Designing a minibinder against bacterial glutathione reductase

Target, bacterial glutathione reductase: MTDTYEQLKNLFEDEQTIDDLWDSGDIVWIDWREDDEDIISYFNDLLEERVEVQTIDNAKPYGPDIVLSKAGKQFQIPYGQEKDRDTTIKYFNDFVKEEYGVRWFVESLGDDTLGFIVLPAAEWQKLEDDFGEQTVRYYFAPIDLETKMFDLDVSEVSSLIELRAATKEVK

Starting binder: RRRDRRDRRRDRRDRRRSRELTRELFQLLREASARGNTELMILFYIVYEFRRYNGDDEIFEILLEILKALA

Folding the sequences together gives this model.
Amino acid sequence: MTDTYEQLKNLFEDEQTIDDLWDSGDIVWIDWREDDEDIISYFNDLLEERVEVQTIDNAKPYGPDIVLSKAGKQFQIPYGQEKDRDTTIKYFNDFVKEEYGVRWFVESLGDDTLGFIVLPAAEWQKLEDDFGEQTVRYYFAPIDLETKMFDLDVSEVSSLIELRAATKEVK
Amino acid sequence: RRRDRRDRRRDRRDRRRSRELTRELFQLLREASARGNTELMILFYIVYEFRRYNGDDEIFEILLEILKALA
Repeated sequence: MTDTYEQLKNLFEDEQTIDDLWDSGDIVWIDWREDDEDIISYFNDLLEERVEVQTIDNAKPYGPDIVLSKAGKQFQIPYGQEKDRDTTIKYFNDFVKEEYGVRWFVESLGDDTLGFIVLPAAEWQKLEDDFGEQTVRYYFAPIDLETKMFDLDVSEVSSLIELRAATKEVK
Repeated sequence: RRRDRRDRRRDRRDRRRSRELTRELFQLLREASARGNTELMILFYIVYEFRRYNGDDEIFEILLEILKALA
């Protein structure tokens, strides 16, 4: 089990250790100003085997196209006309999903810098088996191709903050 | 390009303070919404967006204190 797994296990055993997680260096912090290539590099540093990255110059104003490659598979991230933050994260996670899971650290909701945790897929499953799916996902939301994180507007963020607070109080 | 280790350490400490400031902003927004103060809600939205593009928590903290004084 990874050191990051043990830190998350400590959180679920005692929620007062959440500040230890914030201090730990286990969270990948991403803000609006990060380049897509740098985001991928942050995640890649946490993998046993890196995903190969090729950039392709284009006429778009917001950065190159990016091709991910690993073990004979290739995938070009389908960027639209505008650079966005969610697309890179969602498609990187989808590309590696059989081996790893990138999850959104939901405590960072509403910040201009969002936190993400990378674990082997089996370690996410073990946390959910041991502590319950709803408990783990309250703090670490799975990401799919439809997930909005940076793309949430302020009204959506405010509503989700209130919903999370109400959910915690009922428990 | 990757951020160096010192920058990541500073960001981590700033991020706990940033969490506190974020929670305070959305609490104030909720209070303004409960009072029906649309003008103040718009000011909070503007400060939120300013933060996203500028990323300076010291400036953000000053703006937040001004908003608290207006509330």

All structures and outcomes here are computed predictions, plausible but not verified by measurement.

1. Q: Relative to the starting binder, would R1K+R51W be expected to raise or lower binding to the target? A: Lower it, most likely. Arg51, in the binder's second helix, forms salt bridges with target Asp111 and Asp112. Tryptophan lies against these acids but cannot pair with their charge, so it probably suits the site less well than arginine. Binder position 1 has no lasting contact before or after. The starting binder remains the working design, the one on which substitutions are tried.

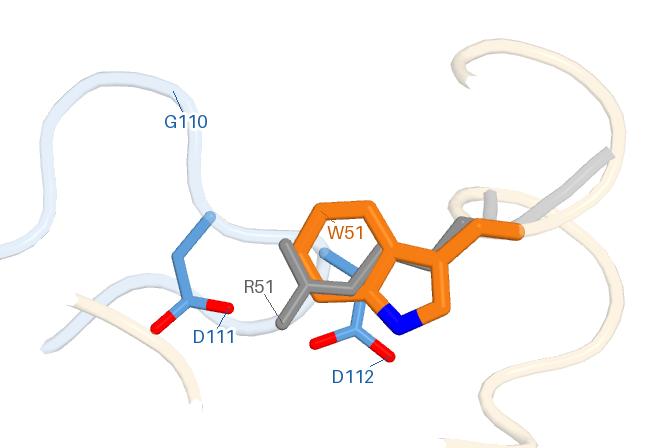
R51W beside target Gly110, Asp111 and Asp112, with the old side chain gray, the new one orange and target residues blue. Only one of the repeated predictions is pictured each time, with dashes for its possible hydrogen bonds; only those that persist from model to model count as bonds in the text.

2. Q: Is the predicted effect of F26Y+R51L on affinity enhancing, neutral or detrimental? A: Strongly detrimental. Phe26, in the binder's first helix, normally nestles among target Gly110, Val154, Val157, Ser158 and Ile161. Tyrosine brings a hydroxyl to this largely nonpolar patch, while Leu51 removes the charge facing target Asp111 and Asp112. Either could hurt, but the variant cannot be placed reliably on the target, so its contacts are unknown. Neither substitution is kept.

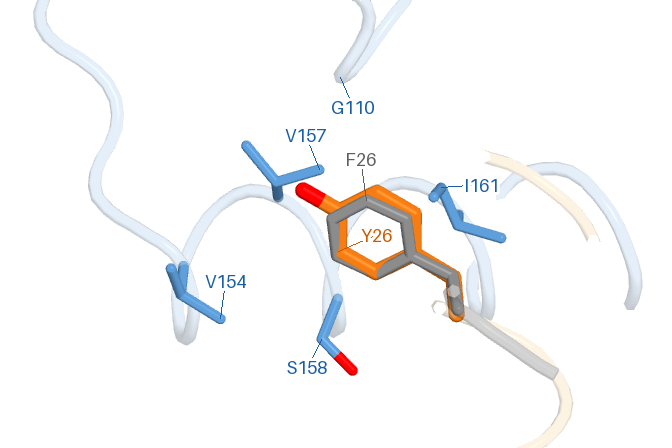
F26Y with target Gly110, Val154, Val157, Ser158 and Ile161.

3. Q: Assume R19L+Y45I is introduced. Is binding predicted to drop? A: No, it is predicted to stay about level. In the first helix, Leu19 gives up arginine's salt bridge to target Asp19 but still touches Trp22. In the second, Ile45 meets target Val154 as tyrosine does. The binder shifts, and its Arg23 trades a salt bridge with target Glu107 for hydrogen bonds to the backbone of Glu107 and Leu109. Gains and losses may cancel, and the working design is unchanged.

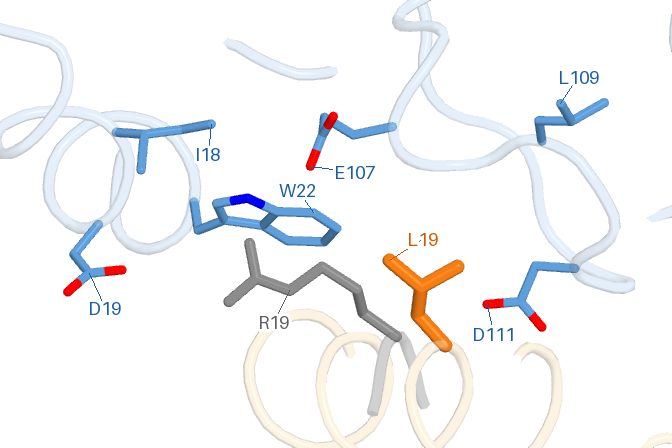
R19L with target Asp19, Trp22, Glu107 and Leu109.

4. Q: Relative to the working design, would R3Y+L29Y be expected to raise or lower binding? A: Raise it, most likely. Leu29, in the binder's first helix, only grazes target Val154 and Ser158, whereas tyrosine rests against both and against Ser155. The larger ring plausibly covers this target helix better. In the binder's opening loop, Tyr3 finds no stable partner, though nearby Arg5 gains a hydrogen bond to target Tyr42. The contributions cannot be separated, and both substitutions enter the working design.

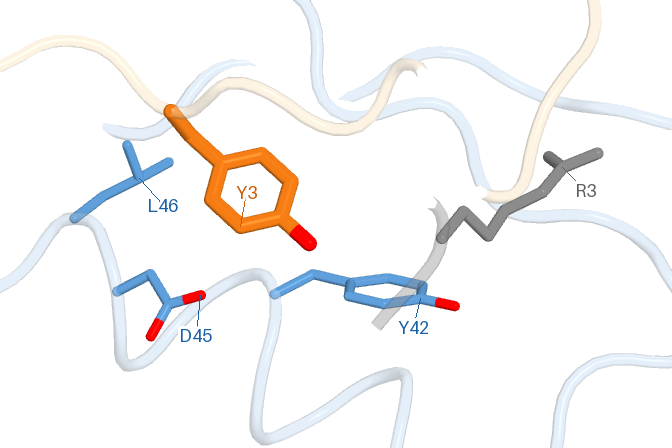
R3Y, with the old binder laid onto the new pose, and target Tyr42, Asp45 and Leu46.

5. Q: Classify the predicted effect of R19Y+Y48R on affinity: enhancing, neutral or detrimental? A: Detrimental, by a wide margin. Tyr48, in the binder's second helix, hydrogen-bonds to the backbone of target Leu152 and leans on Asp153 and Val154. Arginine keeps only the Val154 contact. Binder Tyr19 reaches target Trp22, Glu107 and Asp111 but forfeits the salt bridge to Asp19, and the binder moves. The new contacts apparently fail to repay the losses, and the pair is discarded.

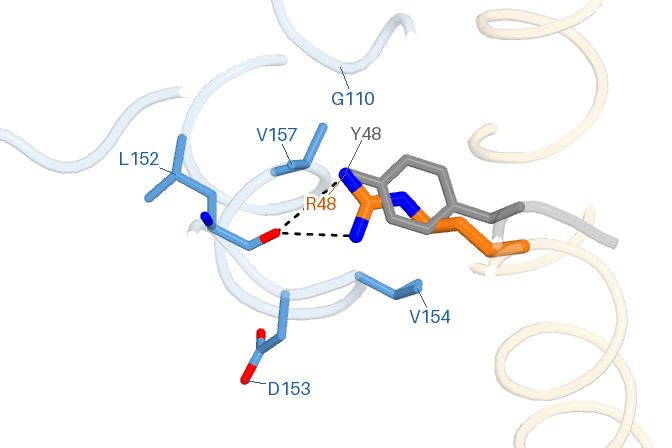
Y48R with target Leu152, Asp153 and Val154.

6. Q: If R5E+R52D is introduced, is binding predicted to drop? A: Yes, it is predicted to drop sharply. Arg52, in the binder's second helix, lies against target Trp32 and makes hydrogen bonds with Arg33 and the Phe150 backbone. In the shifted complex, the short aspartate manages only a backbone hydrogen bond with Trp32. Binder Glu5 also loses arginine's hold on target Tyr42. Reversing these charges probably suits so acidic a target poorly, and neither change is kept.

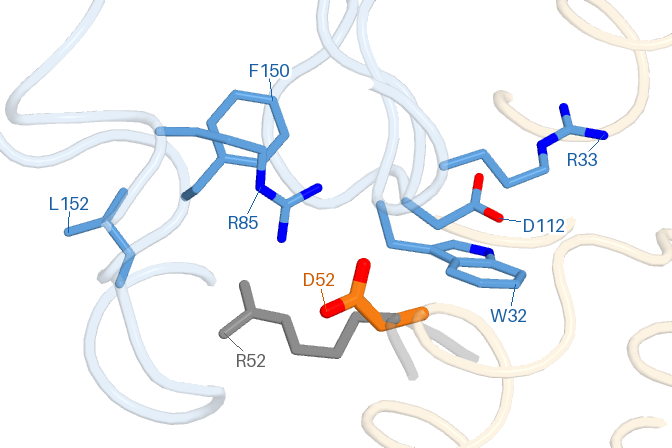
R52D with target Trp32, Arg33, Asp112 and Phe150.

7. Q: Would R15Y+Y53F be expected to raise or lower binding relative to the working design? A: Lower it, most likely. Arg15, in the binder's first helix, rests on target Trp29 and Thr113, while tyrosine meets Trp29 and Trp22. In the second helix, Phe53 exchanges tyrosine's contact with target Trp32 for a backbone hydrogen bond with Arg33. Elsewhere, binder Tyr29 and Tyr48 lose touch with target Ser155 and Asp153 respectively, so looser packing may be responsible. The working design stands.

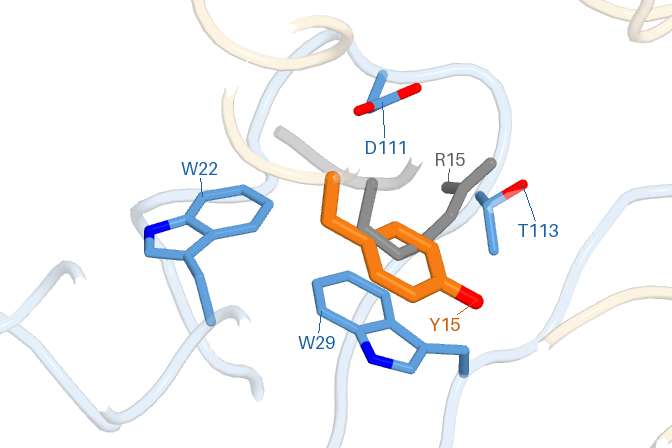
R15Y with target Trp22, Trp29 and Thr113.

8. Q: Is S18Q+T22L predicted to be enhancing, neutral or detrimental for affinity? A: Detrimental. Ser18 and Thr22, a turn apart in the binder's first helix, both hydrogen-bond to target Asp111. The longer Gln18 hardly meets that residue, and Leu22 touches it with no hydroxyl to offer. The binder shifts, and its Arg19 loses the salt bridge to target Asp19. Small hydroxyl side chains seem to fit this target loop better, and both originals stay.

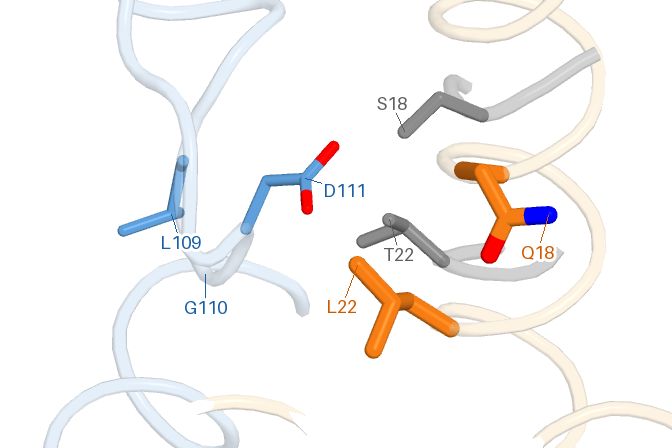
S18Q+T22L with target Leu109, Gly110 and Asp111.

9. Q: Suppose R5L+N54W is introduced. Is binding predicted to drop? A: Yes, it is predicted to drop. Leucine in the binder's opening loop loses the hydrogen bond and close contact that Arg5 makes with target Tyr42. Asn54, in the binder's second helix, merely brushes target Arg33, and tryptophan finds no lasting partner there. Both add nonpolar surface with no evident return, which may explain the result. Neither is carried forward.

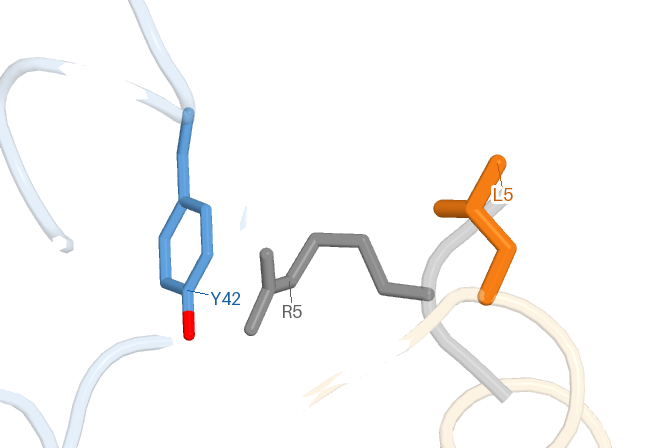
R5L with target Tyr42.

10. Q: Compared with the working design, would R8N+R51K be expected to raise or lower binding? A: Most likely lower it, and greatly. Asn8, in the binder's opening loop, loses arginine's salt bridge to target Glu34. Binder Lys51 still pairs with target Asp111 and Asp112, but the snug fit against Asp112 and a backbone hydrogen bond with Arg33 disappear as the binder moves. Charge alone may be insufficient at position 51, although the loss at position 8 could matter too. The pair is rejected.

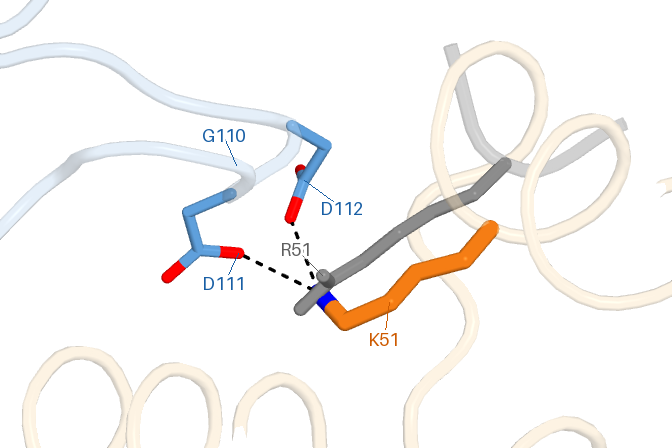
R51K with target Gly110, Asp111 and Asp112.

11. Q: Classify the modelled effect of D7F+Y53E on affinity: enhancing, neutral or detrimental? A: Enhancing. Glu53, in the binder's second helix, replaces tyrosine's contact with target Trp32 by a salt bridge to Lys83. In the opening loop, Phe7 only skims target Asp31 and Glu34, though removing an aspartate near them may ease repulsion. Either change could help, and together they outweigh a shift that costs binder Arg5 its contact with target Tyr42 and binder Arg51 its salt bridge to Asp112. Both join the working design.

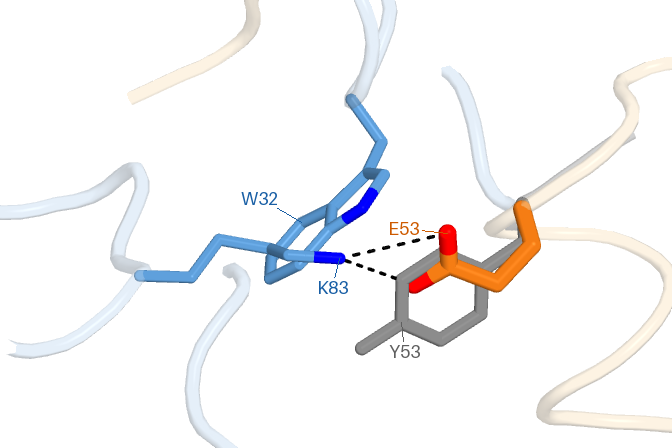
Y53E with target Trp32 and Lys83.

12. Q: Assume F26Y+Y45I is introduced. Is binding predicted to drop? A: Yes, a steep drop is predicted. Binder Tyr26 touches the same target residues as phenylalanine, and Ile45 still meets target Val154, so the local contacts do not explain the loss. The binder does shift, breaking its Arg23 salt bridge to target Glu107 and its Tyr48 hydrogen bond to target Leu152. Since Y45I is tolerated alongside R19L in trial 3, suspicion leans toward the added hydroxyl at position 26. Neither substitution is kept.

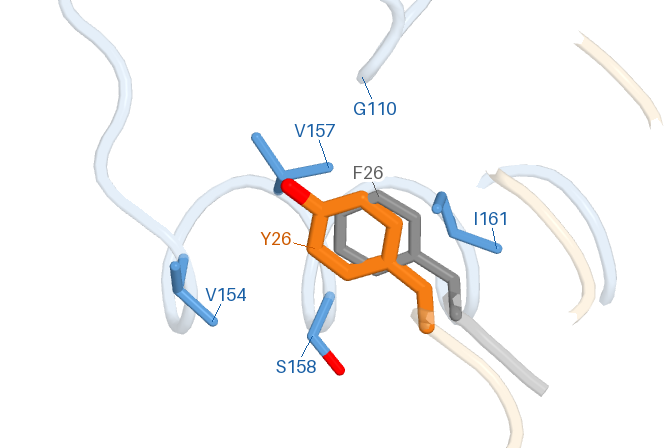
F26Y beside target Gly110, Val154, Val157, Ser158 and Ile161.

13. Q: Relative to the working design, would R12K+F26Y be expected to raise or lower binding? A: Lower it substantially, most likely. Lys12, in the binder's first helix, preserves arginine's contact with target Asp23, and Tyr26 keeps its neighbours, yet binder Arg23 again parts from target Glu107. F26Y fares very poorly with different companions. Although it is not tested alone, this suggests a cost to burying a hydroxyl against a mostly nonpolar surface. The working design stays as it is.

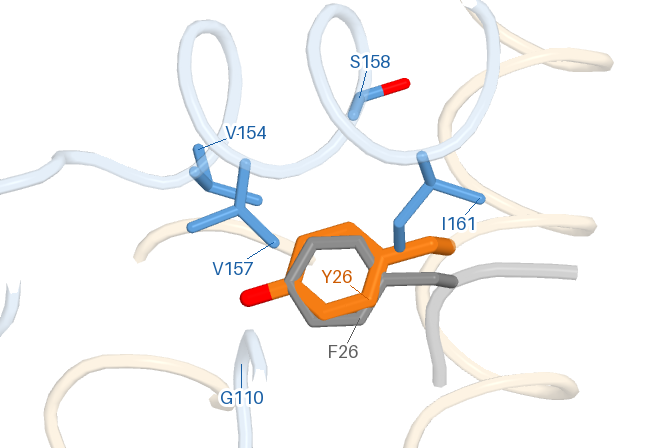
F26Y among target Gly110, Val154, Val157, Ser158 and Ile161.

14. Q: Is the computed effect of R12K+R51H on affinity enhancing, neutral or detrimental? A: Severely detrimental. Binder His51 still touches target Asp112 but loses the salt bridge to Asp111 and the backbone hydrogen bond with Arg33. Shorter and mostly uncharged, histidine is probably a poor stand-in for arginine. The binder also repositions, and this time its Lys12 leaves target Asp23, so the blame may be shared. Both changes are set aside.

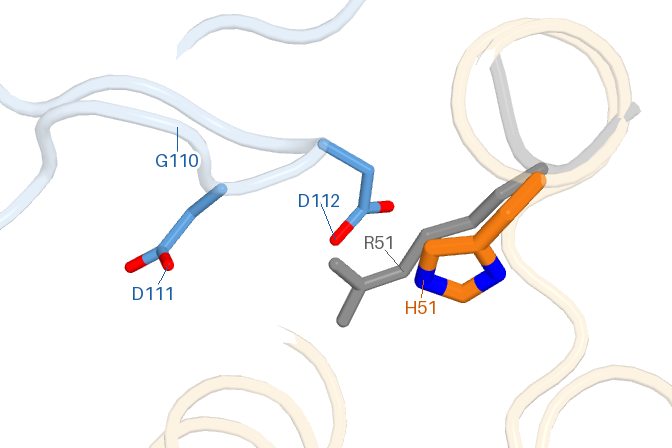
R51H with target Gly110, Asp111 and Asp112.

15. Q: If D4S+R51H is introduced, is binding predicted to drop? A: Yes, it is predicted to drop. Ser4, in the binder's opening loop, makes only glancing contact with target Tyr42. Binder His51 again lacks the links to target Asp111 and Arg33, and in the shifted complex binder Arg19 and Arg23 lose their salt bridges. A new hydrogen bond from binder Ser18 to target Asp112 may help make the setback milder than in trial 14, but the pair is not adopted.

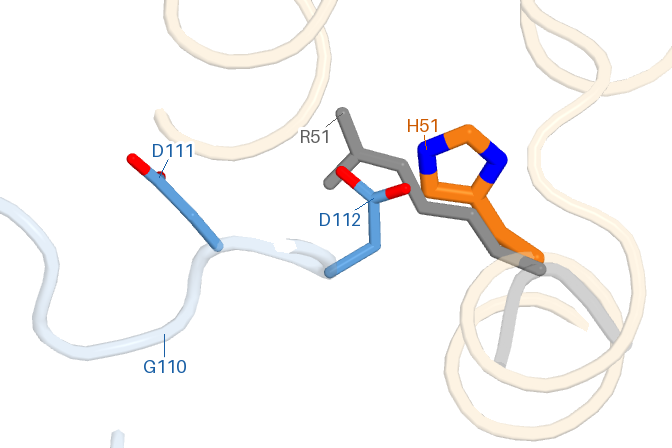
R51H beside target Gly110, Asp111 and Asp112.

16. Q: Would R5V+R30K be expected to raise or lower binding relative to the working design? A: Lower it, most likely. Lys30, in the binder's first helix, keeps arginine's contact with target Glu162 and adds a salt bridge to it. Binder Arg5 has no stable partner in this design, and valine only grazes target Arg33. Binder Asp56 replaces Asp57 as the like charge near target Asp112. These contacts do not account for the decline, and neither substitution is kept.

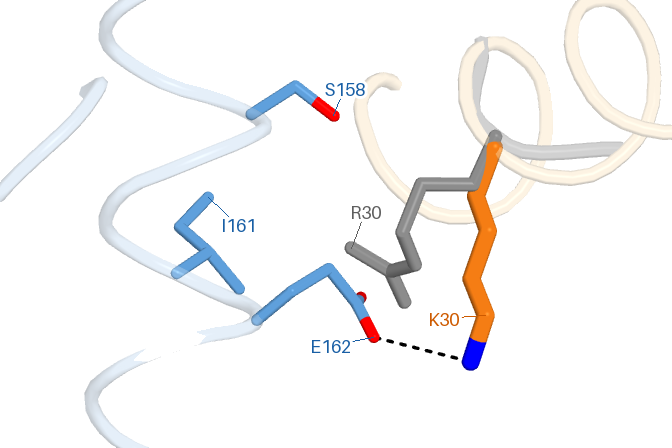
R30K with target Ser158, Ile161 and Glu162.

The best design overall carries R3Y+D7F+L29Y+Y53E and is predicted to bind far better than the starting binder: RRYDRRFRRRDRRDRRRSRELTRELFQLYREASARGNTELMILFYIVYEFRRENGDDEIFEILLEILKALA

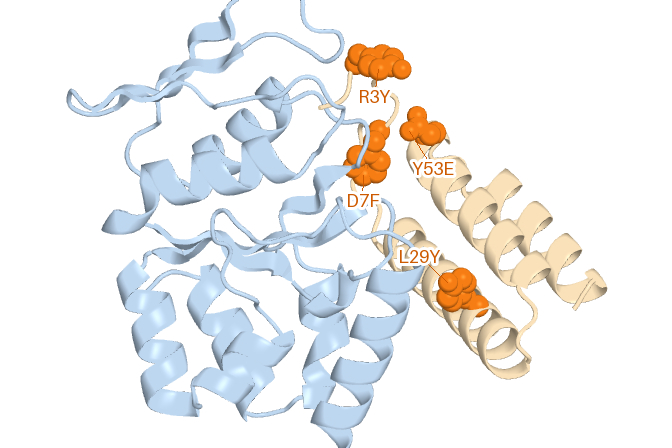
The final complex, with the target pale blue, the binder pale orange and side chains that differ from the start as orange spheres.

The predictions favor a binder that meets this acidic target with arginines. In the first helix, Arg16 and Arg19 pair with target Asp19, Arg16 also with Asp23, and Arg23 with Glu107, while Arg15 lies across target Trp22, Trp29 and Thr113. In the second, Arg51 engages target Asp111 and Asp112, and Arg52 reaches Trp32, Arg33 and Phe150. Small hydroxyl side chains at binder positions 18 and 22 suit target Asp111, and glutamate at 53 finds a positive partner in target Lys83.

Around target Val154, the predictions favor aromatic rings on the binder: Phe26 on the nonpolar patch, Tyr29 along the helix, and Tyr48 bonded to the target's Leu152 backbone. Binder positions 19 and 45 appear to allow some latitude, accepting leucine and isoleucine together.

The predictions argue against tyrosine at binder position 26, against tryptophan, leucine, lysine or histidine at 51, and against aspartate at 52, arginine at 48 and bulkier residues at 18 and 22. Because every substitution comes in a pair, these preferences are inferences, best supported at positions 26 and 51, where the losses recur with different companions.